# Nanobody swaps against a GNAT acetyltransferase

The target is a GNAT superfamily N-acetyltransferase from Hyphomicrobiales.

Target sequence: MAYEISDLKTQPHFLDDAADRVWNTWWRQDGHELDFIKGLFQENLTAETTPVALIAHEGSAFLGTVSLIDSDMEARPQYTPWVAALWVDEQQRSHGIGGALLKAAAQQARDLNFSEVYLCAEADKHDYYAARGWLLIEENIDGLNIYRQSL

Starting nanobody: DVQLVESGGGLVQPGGSLRLSCAASGRTSGLKALGWFRQAPGKEREFIGAIILSTGTAYYALSEKGRFTISRDNSKNTLYLQMNSLRPEDTAVYYCAAQGSGVDSRHKYSYWGQGTLVTVSS

Predicted starting complex, target first:
Amino acid sequence: MAYEISDLKTQPHFLDDAADRVWNTWWRQDGHELDFIKGLFQENLTAETTPVALIAHEGSAFLGTVSLIDSDMEARPQYTPWVAALWVDEQQRSHGIGGALLKAAAQQARDLNFSEVYLCAEADKHDYYAARGWLLIEENIDGLNIYRQSL
Amino acid sequence: DVQLVESGGGLVQPGGSLRLSCAASGRTSGLKALGWFRQAPGKEREFIGAIILSTGTAYYALSEKGRFTISRDNSKNTLYLQMNSLRPEDTAVYYCAAQGSGVDSRHKYSYWGQGTLVTVSS
Repeated sequence: MAYEISDLKTQPHFLDDAADRVWNTWWRQDGHELDFIKGLFQENLTAETTPVALIAHEGSAFLGTVSLIDSDMEARPQYTPWVAALWVDEQQRSHGIGGALLKAAAQQARDLNFSEVYLCAEADKHDYYAARGWLLIEENIDGLNIYRQSL
Repeated sequence: DVQLVESGGGLVQPGGSLRLSCAASGRTSGLKALGWFRQAPGKEREFIGAIILSTGTAYYALSEKGRFTISRDNSKNTLYLQMNSLRPEDTAVYYCAAQGSGVDSRHKYSYWGQGTLVTVSS
């Protein structure tokens, strides 16, 4: 069994799937409608650099997504770019797809000539990111820890 | 750097109308969306709606039912909120906000105005 990780730009038919999962997980609670999130993802189809959305898929089956964006922490505008919105299908979470998406996002940042890449996460996710090569650099910034990889 | 400045707030009678403006200035070329929020005393900040700048399409809060209309001028640097059939419960500070990153999970809007007060009272 093999899955692929592709830039949404080359696989635009996954836009609806990625938008639905991101919307349900993070945006719906604030009252935003799904079509707004679909609209934001349209930028990923034309951007030459960030924002980037990566899609884990097996043929036409959507398995997960991650985004590379300019900023995910207002308190730290000096850090860029950021890995954000990591989402993996529940039945696939034990198959390493999350780690593969993180590696692909870091590689995309390297290909775009960044020297470092960042993410923020709750403290209970520390072991997950540390095991995958992410260095904790700050704690409890707006209730989140900040991690970095050198590229 | 982006600055957002709201204007047009004030006292209005129930059933009345009011048009709010938000002027965006600075490095606006990278912005993806502009939106309106409000916060009534003692309540959480509430999303009203937003417009995607590349398409000009407005989107509204799931709970919004047609009393408010979001638009922008042709320059794409000024956002408007037309509020009709105003009620006392619409009394709040109204904020303009801008989305300048791609799709994210936590910090959805990066820039905020200072707010403009709307009071709906006889």

All structures and binding effects described here are computed predictions, and none has been measured.

## The CDR3 and CDR2 contacts

What does S110H, in the binder's CDR3, do?

Prediction: The mutant ranks better and becomes the running best. Serine only grazes target E74, and histidine lightly brushes both S71 and E74. The benefit may be indirect: binder H107 gains a hydrogen bond to target D72, and binder Y109 settles against target W27 and F36.

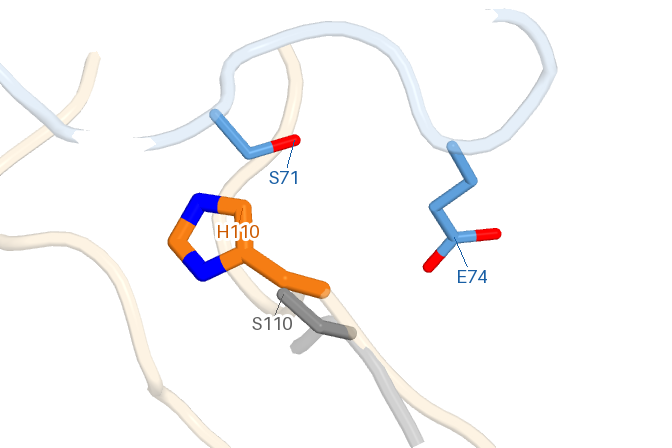
S110H beside target S71 and E74, with the old side chain gray, the new one orange and target residues blue. The close-ups each come from a single predicted structure, whose polar contacts are dashed; the text follows the consensus of the predictions, so the two can differ.

What if S105F puts an aromatic ring in the middle of CDR3?

Prediction: Binding is expected to weaken. Phenylalanine meets target W26 and A85 just as serine does, while binder S101 and D104 lose packing against target S71 and I69, respectively. The ring may displace its neighbors.

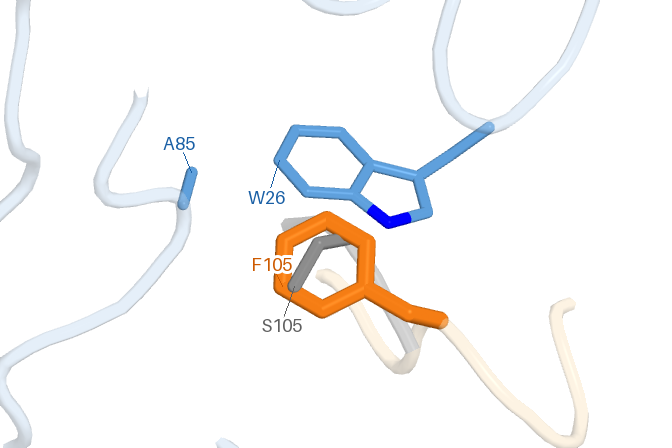
S105F with target W26 and A85.

How does Y59M in CDR2 fare?

Prediction: It ranks far worse. Methionine keeps tyrosine's contacts with target D35 and F36 but loses E33, and the backbone of binder Y60 loses its hydrogen bond to that glutamate. A flat ring probably supports this edge better than a flexible chain.

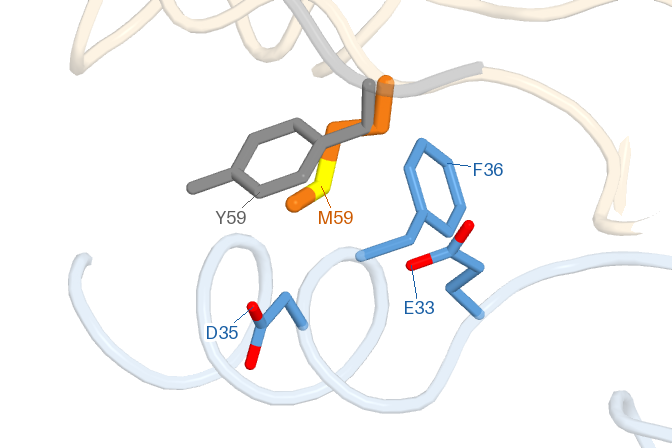
Y59M with target E33, D35 and F36.

## The middle of CDR3

What happens when S105P and R106Y come together?

Prediction: The ranking is about the same, so neither swap is carried forward. Proline retains serine's contacts with target W26 and A85. Tyrosine stays against target L144 but gives up arginine's salt bridge to target E122. This mutant alone cannot separate their effects.

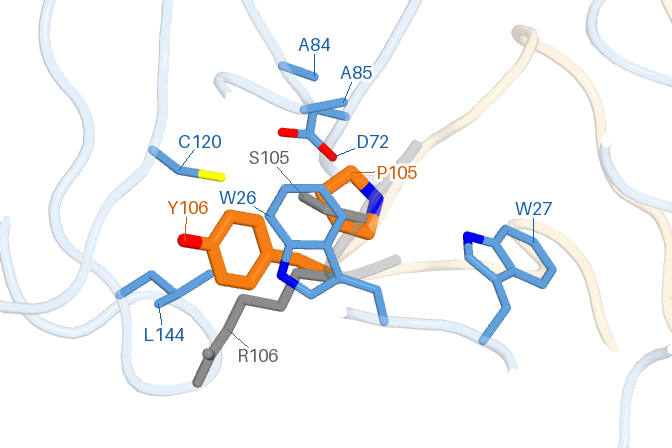
S105P and R106Y among target residues including W26, A85 and L144.

And R106Y by itself?

Prediction: By the model, this mutant is far less likely to bind than the running best. It cannot be placed reliably on the target, so its contacts are unknown. Comparison with the paired swaps suggests that P105 offsets the cost of Y106, perhaps by restraining the loop.

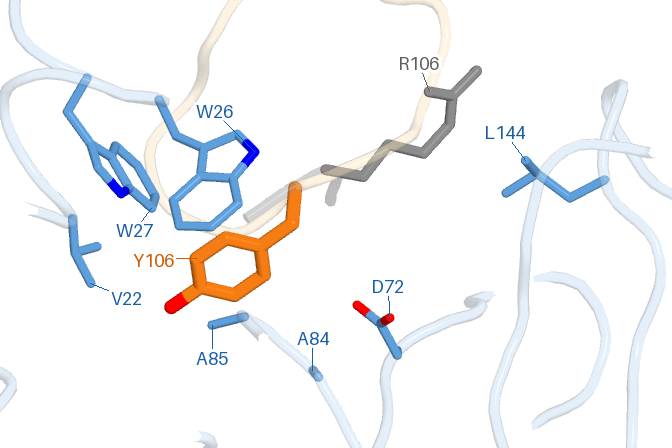
R106Y with target residues including W26, D72 and L144.

What about a branched hydrocarbon there, with R106I?

Prediction: Computed affinity falls. Isoleucine still rests on target L144 but has no charge to pair with E122, and binder Y109 loses contact with target F36. Hydrophobic contact seems to replace only part of what arginine supplies.

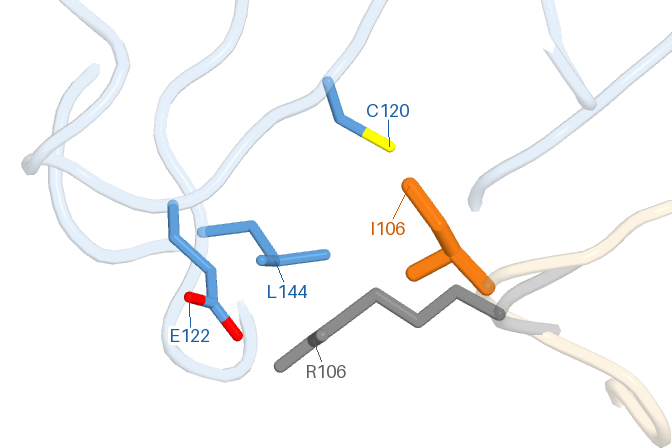
R106I with target C120, E122 and L144.

How does R106F compare with the running best?

Prediction: It ranks worse. Phenylalanine touches target C120 as well as L144, but the E122 salt bridge goes, as does the hydrogen bond from binder H107 to the target D72 side chain. The added packing apparently does not repay the losses.

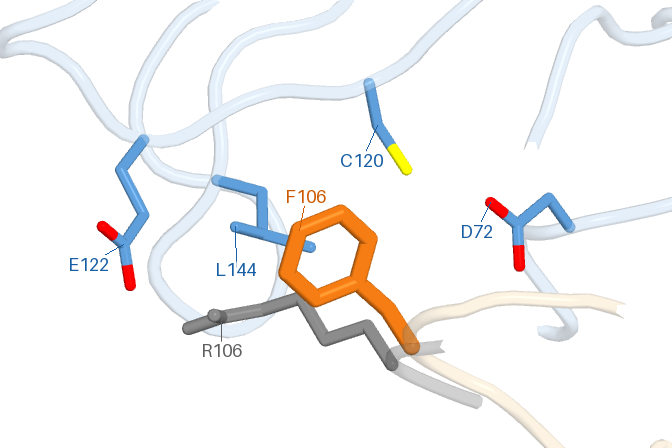
R106F with target D72, C120, E122 and L144.

What comes of pairing S101V with K108W?

Prediction: Modelled binding is much weaker. Binder S101 hydrogen-bonds to the backbone of target S71, whereas valine only skims that area. Binder K108 bonds to the target W26 backbone, lies against W26 and W27 and forms a salt bridge with D30; tryptophan trades all this for a faint touch on target D72. Binder H107 also shifts toward target W26 and W27. Either swap, or both, could be responsible.

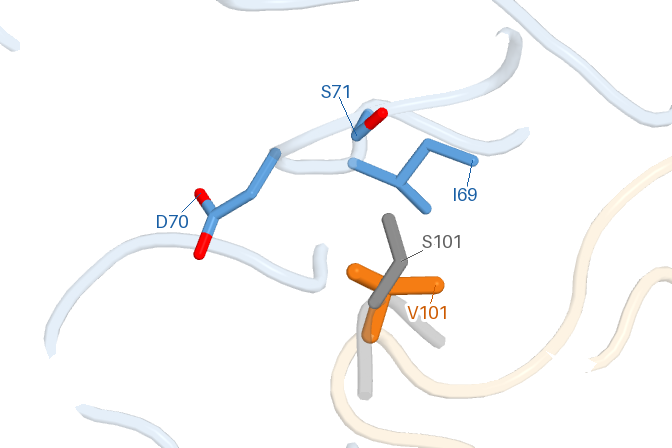
S101V with target I69, D70 and S71.

What does a flexible chain do in S105M?

Prediction: The swap is predicted to weaken binding. Methionine keeps serine's partners, target W26 and A85, but the binder D104 backbone loses its hydrogen bond to target W27. As with phenylalanine, extra bulk seems to disturb the loop, while compact proline appears to fit.

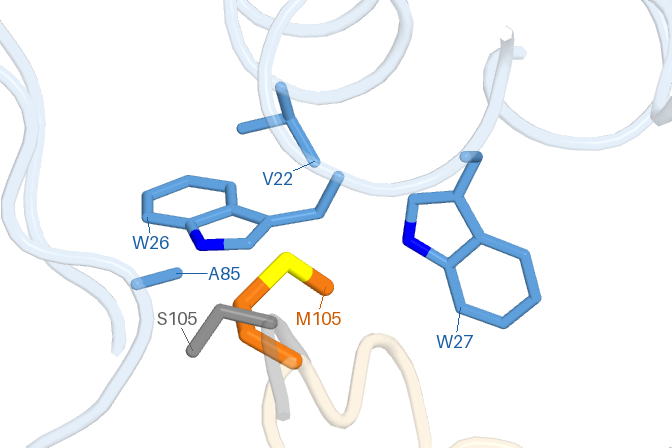
S105M with target V22, W26, W27 and A85.

What if S101D and H107R add opposite charges to CDR3?

Prediction: The pair ranks worse. Aspartate loses serine's hydrogen bond to the target S71 backbone. Arginine forms a salt bridge with target D142, already a partner of histidine, but drops the hydrogen bonds and packing with target D72. Loosening the hold on this target loop may be the cost, though neither swap is tested alone.

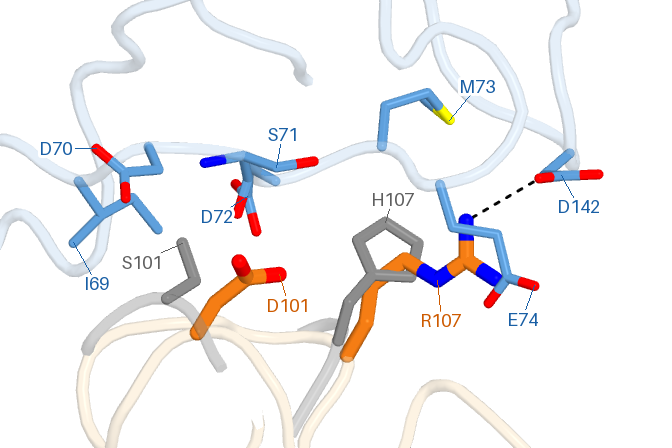
S101D and H107R with target residues including S71, D72 and D142.

Where does R106V stand?

Prediction: The model finds it less likely to bind. Valine preserves the contact with target L144 and forfeits the E122 salt bridge. Like isoleucine, it lacks arginine's reach and polar tip, which may explain their similar outcomes.

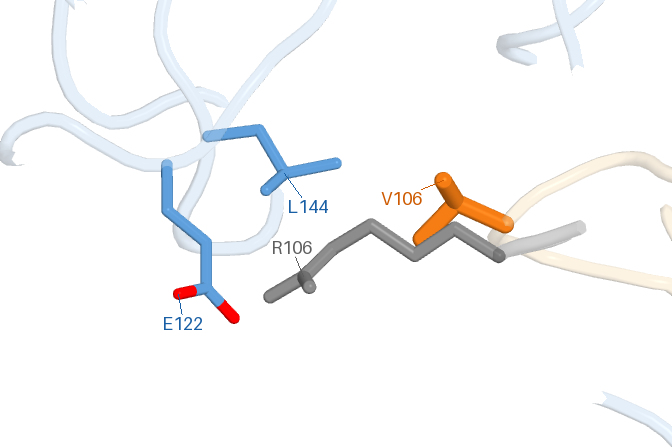
R106V with target E122 and L144.

## CDR3 and the target's acidic and aromatic patches

What follows when G100R gives a CDR3 glycine a side chain?

Prediction: Computed affinity rises, and G100R joins S110H in the running best. Glycine has no stable target contact, whereas arginine lies against target S71 and E74 and forms a salt bridge with the latter. Binder R27 also pairs with target E74. Positive charge plausibly suits this acidic loop, even though some hydrogen bonds elsewhere are lost.

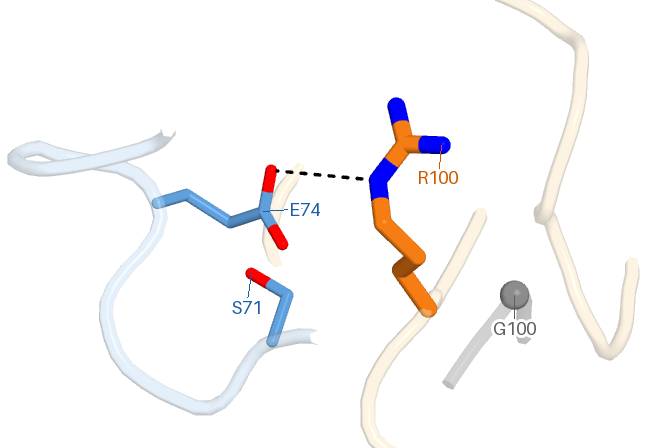
G100R with target S71 and E74.

How does a small polar residue behave in R106S?

Prediction: The mutant ranks far worse. In the running best, binder R106 now hydrogen-bonds to the target C120 backbone and leans on L144. Serine loses both and bonds to target D72 instead. Arginine's value therefore seems to extend beyond any one salt bridge, to its combination of length and polarity.

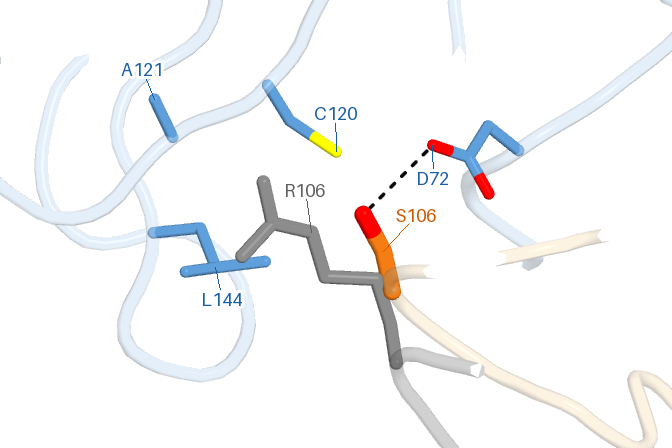
R106S with target D72, C120, A121 and L144.

What difference does one more carbon make in V103I?

Prediction: Modelled binding is essentially unchanged, and valine stays. Both residues nestle against target L40 and F41. The backbone hydrogen bond to target W27 passes from binder position 103 to D104, which loses other contacts. This hydrophobic patch appears to accept either branched side chain.

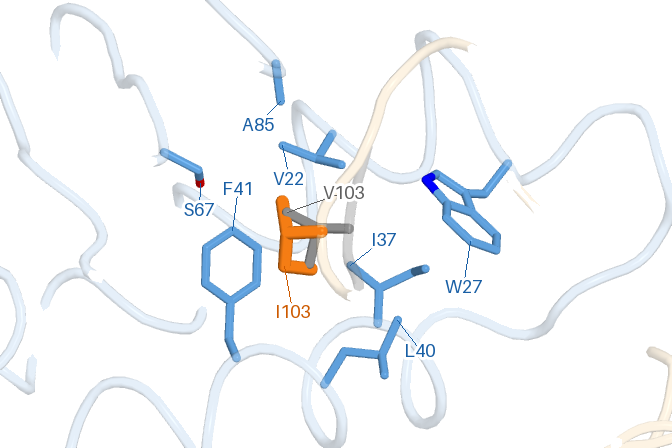
V103I with target residues including W27, L40 and F41.

What is the effect of Y109A?

Prediction: Computed affinity falls sharply. Tyrosine both packs against target H32 and hydrogen-bonds to it, while alanine contacts target E74 instead. Binder framework residue L62 also loses its backbone hydrogen bond and packing with target G31, suggesting that the ring helps seat more than CDR3.

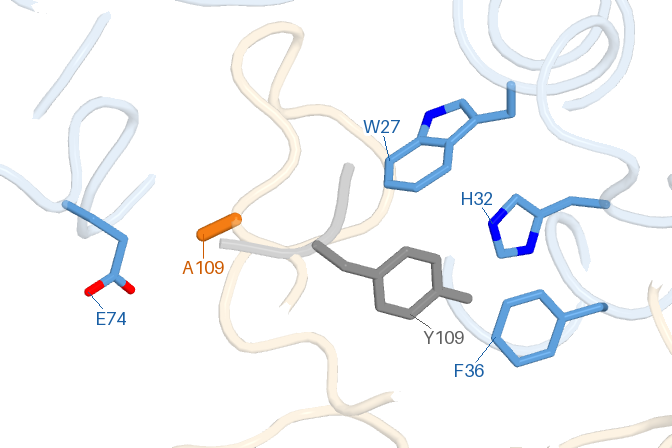
Y109A with target W27, H32, F36 and E74.

How does the interface respond to V103K?

Prediction: This mutant is far less likely to bind, by the model. No dependable bound structure emerges, so new contacts cannot explain the result. Since valine sits against target L40 and F41, a reasonable inference is that a charge is costly to bury there.

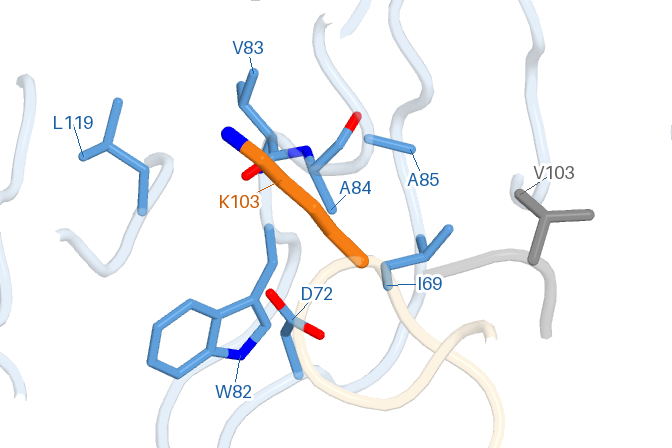
V103K laid onto the earlier design's pose, with target residues including I69, D72, W82 and A85.

What do D104S and S105P do together?

Prediction: Modelled binding is stronger, and both swaps enter the running best. Binder D104 holds a negative charge close to target D72. Serine replaces that likely repulsion with a hydrogen bond, though it gives up aspartate's contacts with target A84 and A85. Proline keeps the contact with target W26, adds A85 and may stiffen the loop. Neither swap can be credited alone.

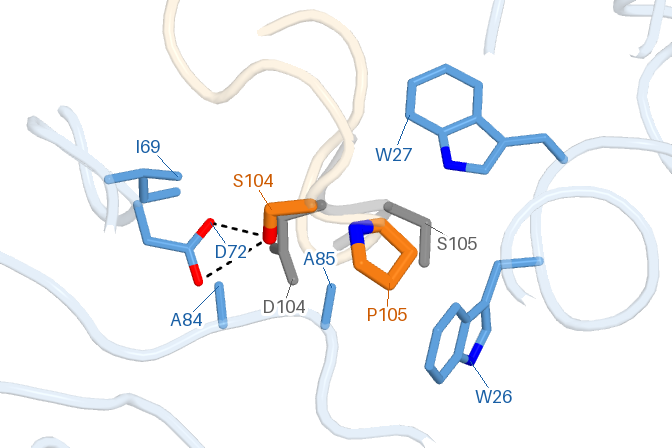
D104S and S105P with target residues including W26, D72 and A85.

## The whole interface

The best design overall carries G100R, D104S, S105P and S110H. It ranks far better than the start, and its interface is predicted with confidence.

Final nanobody: DVQLVESGGGLVQPGGSLRLSCAASGRTSGLKALGWFRQAPGKEREFIGAIILSTGTAYYALSEKGRFTISRDNSKNTLYLQMNSLRPEDTAVYYCAAQRSGVSPRHKYHYWGQGTLVTVSS

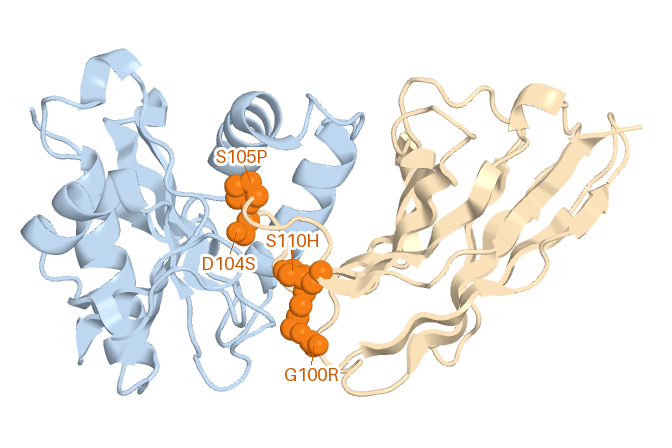
The final complex, with the target pale blue, the binder pale orange and the side chains that differ from the start as orange spheres.

The predictions favor a binder that meets the target's acidic D72 and E74 with positive or neutral polar groups: arginine at 100, histidine at 110 and serine at 104, the last tested only alongside proline at 105. Against the target's hydrophobic surfaces they favor compact residues, with binder P105 on target W26 and A85, and valine or isoleucine at 103 on target L40 and F41.

They also favor keeping binder R106 for its reach to target C120 and L144, binder Y109 for target H32, and binder Y59 for target D35 and F36. Binder S101, H107 and K108 seem worth retaining, though the evidence comes only from paired swaps. The changes to avoid are bulk at 105, lysine at 103, loss of the tyrosine at 59 or 109, and replacing R106 on its own, even with a residue that preserves its hydrophobic contact.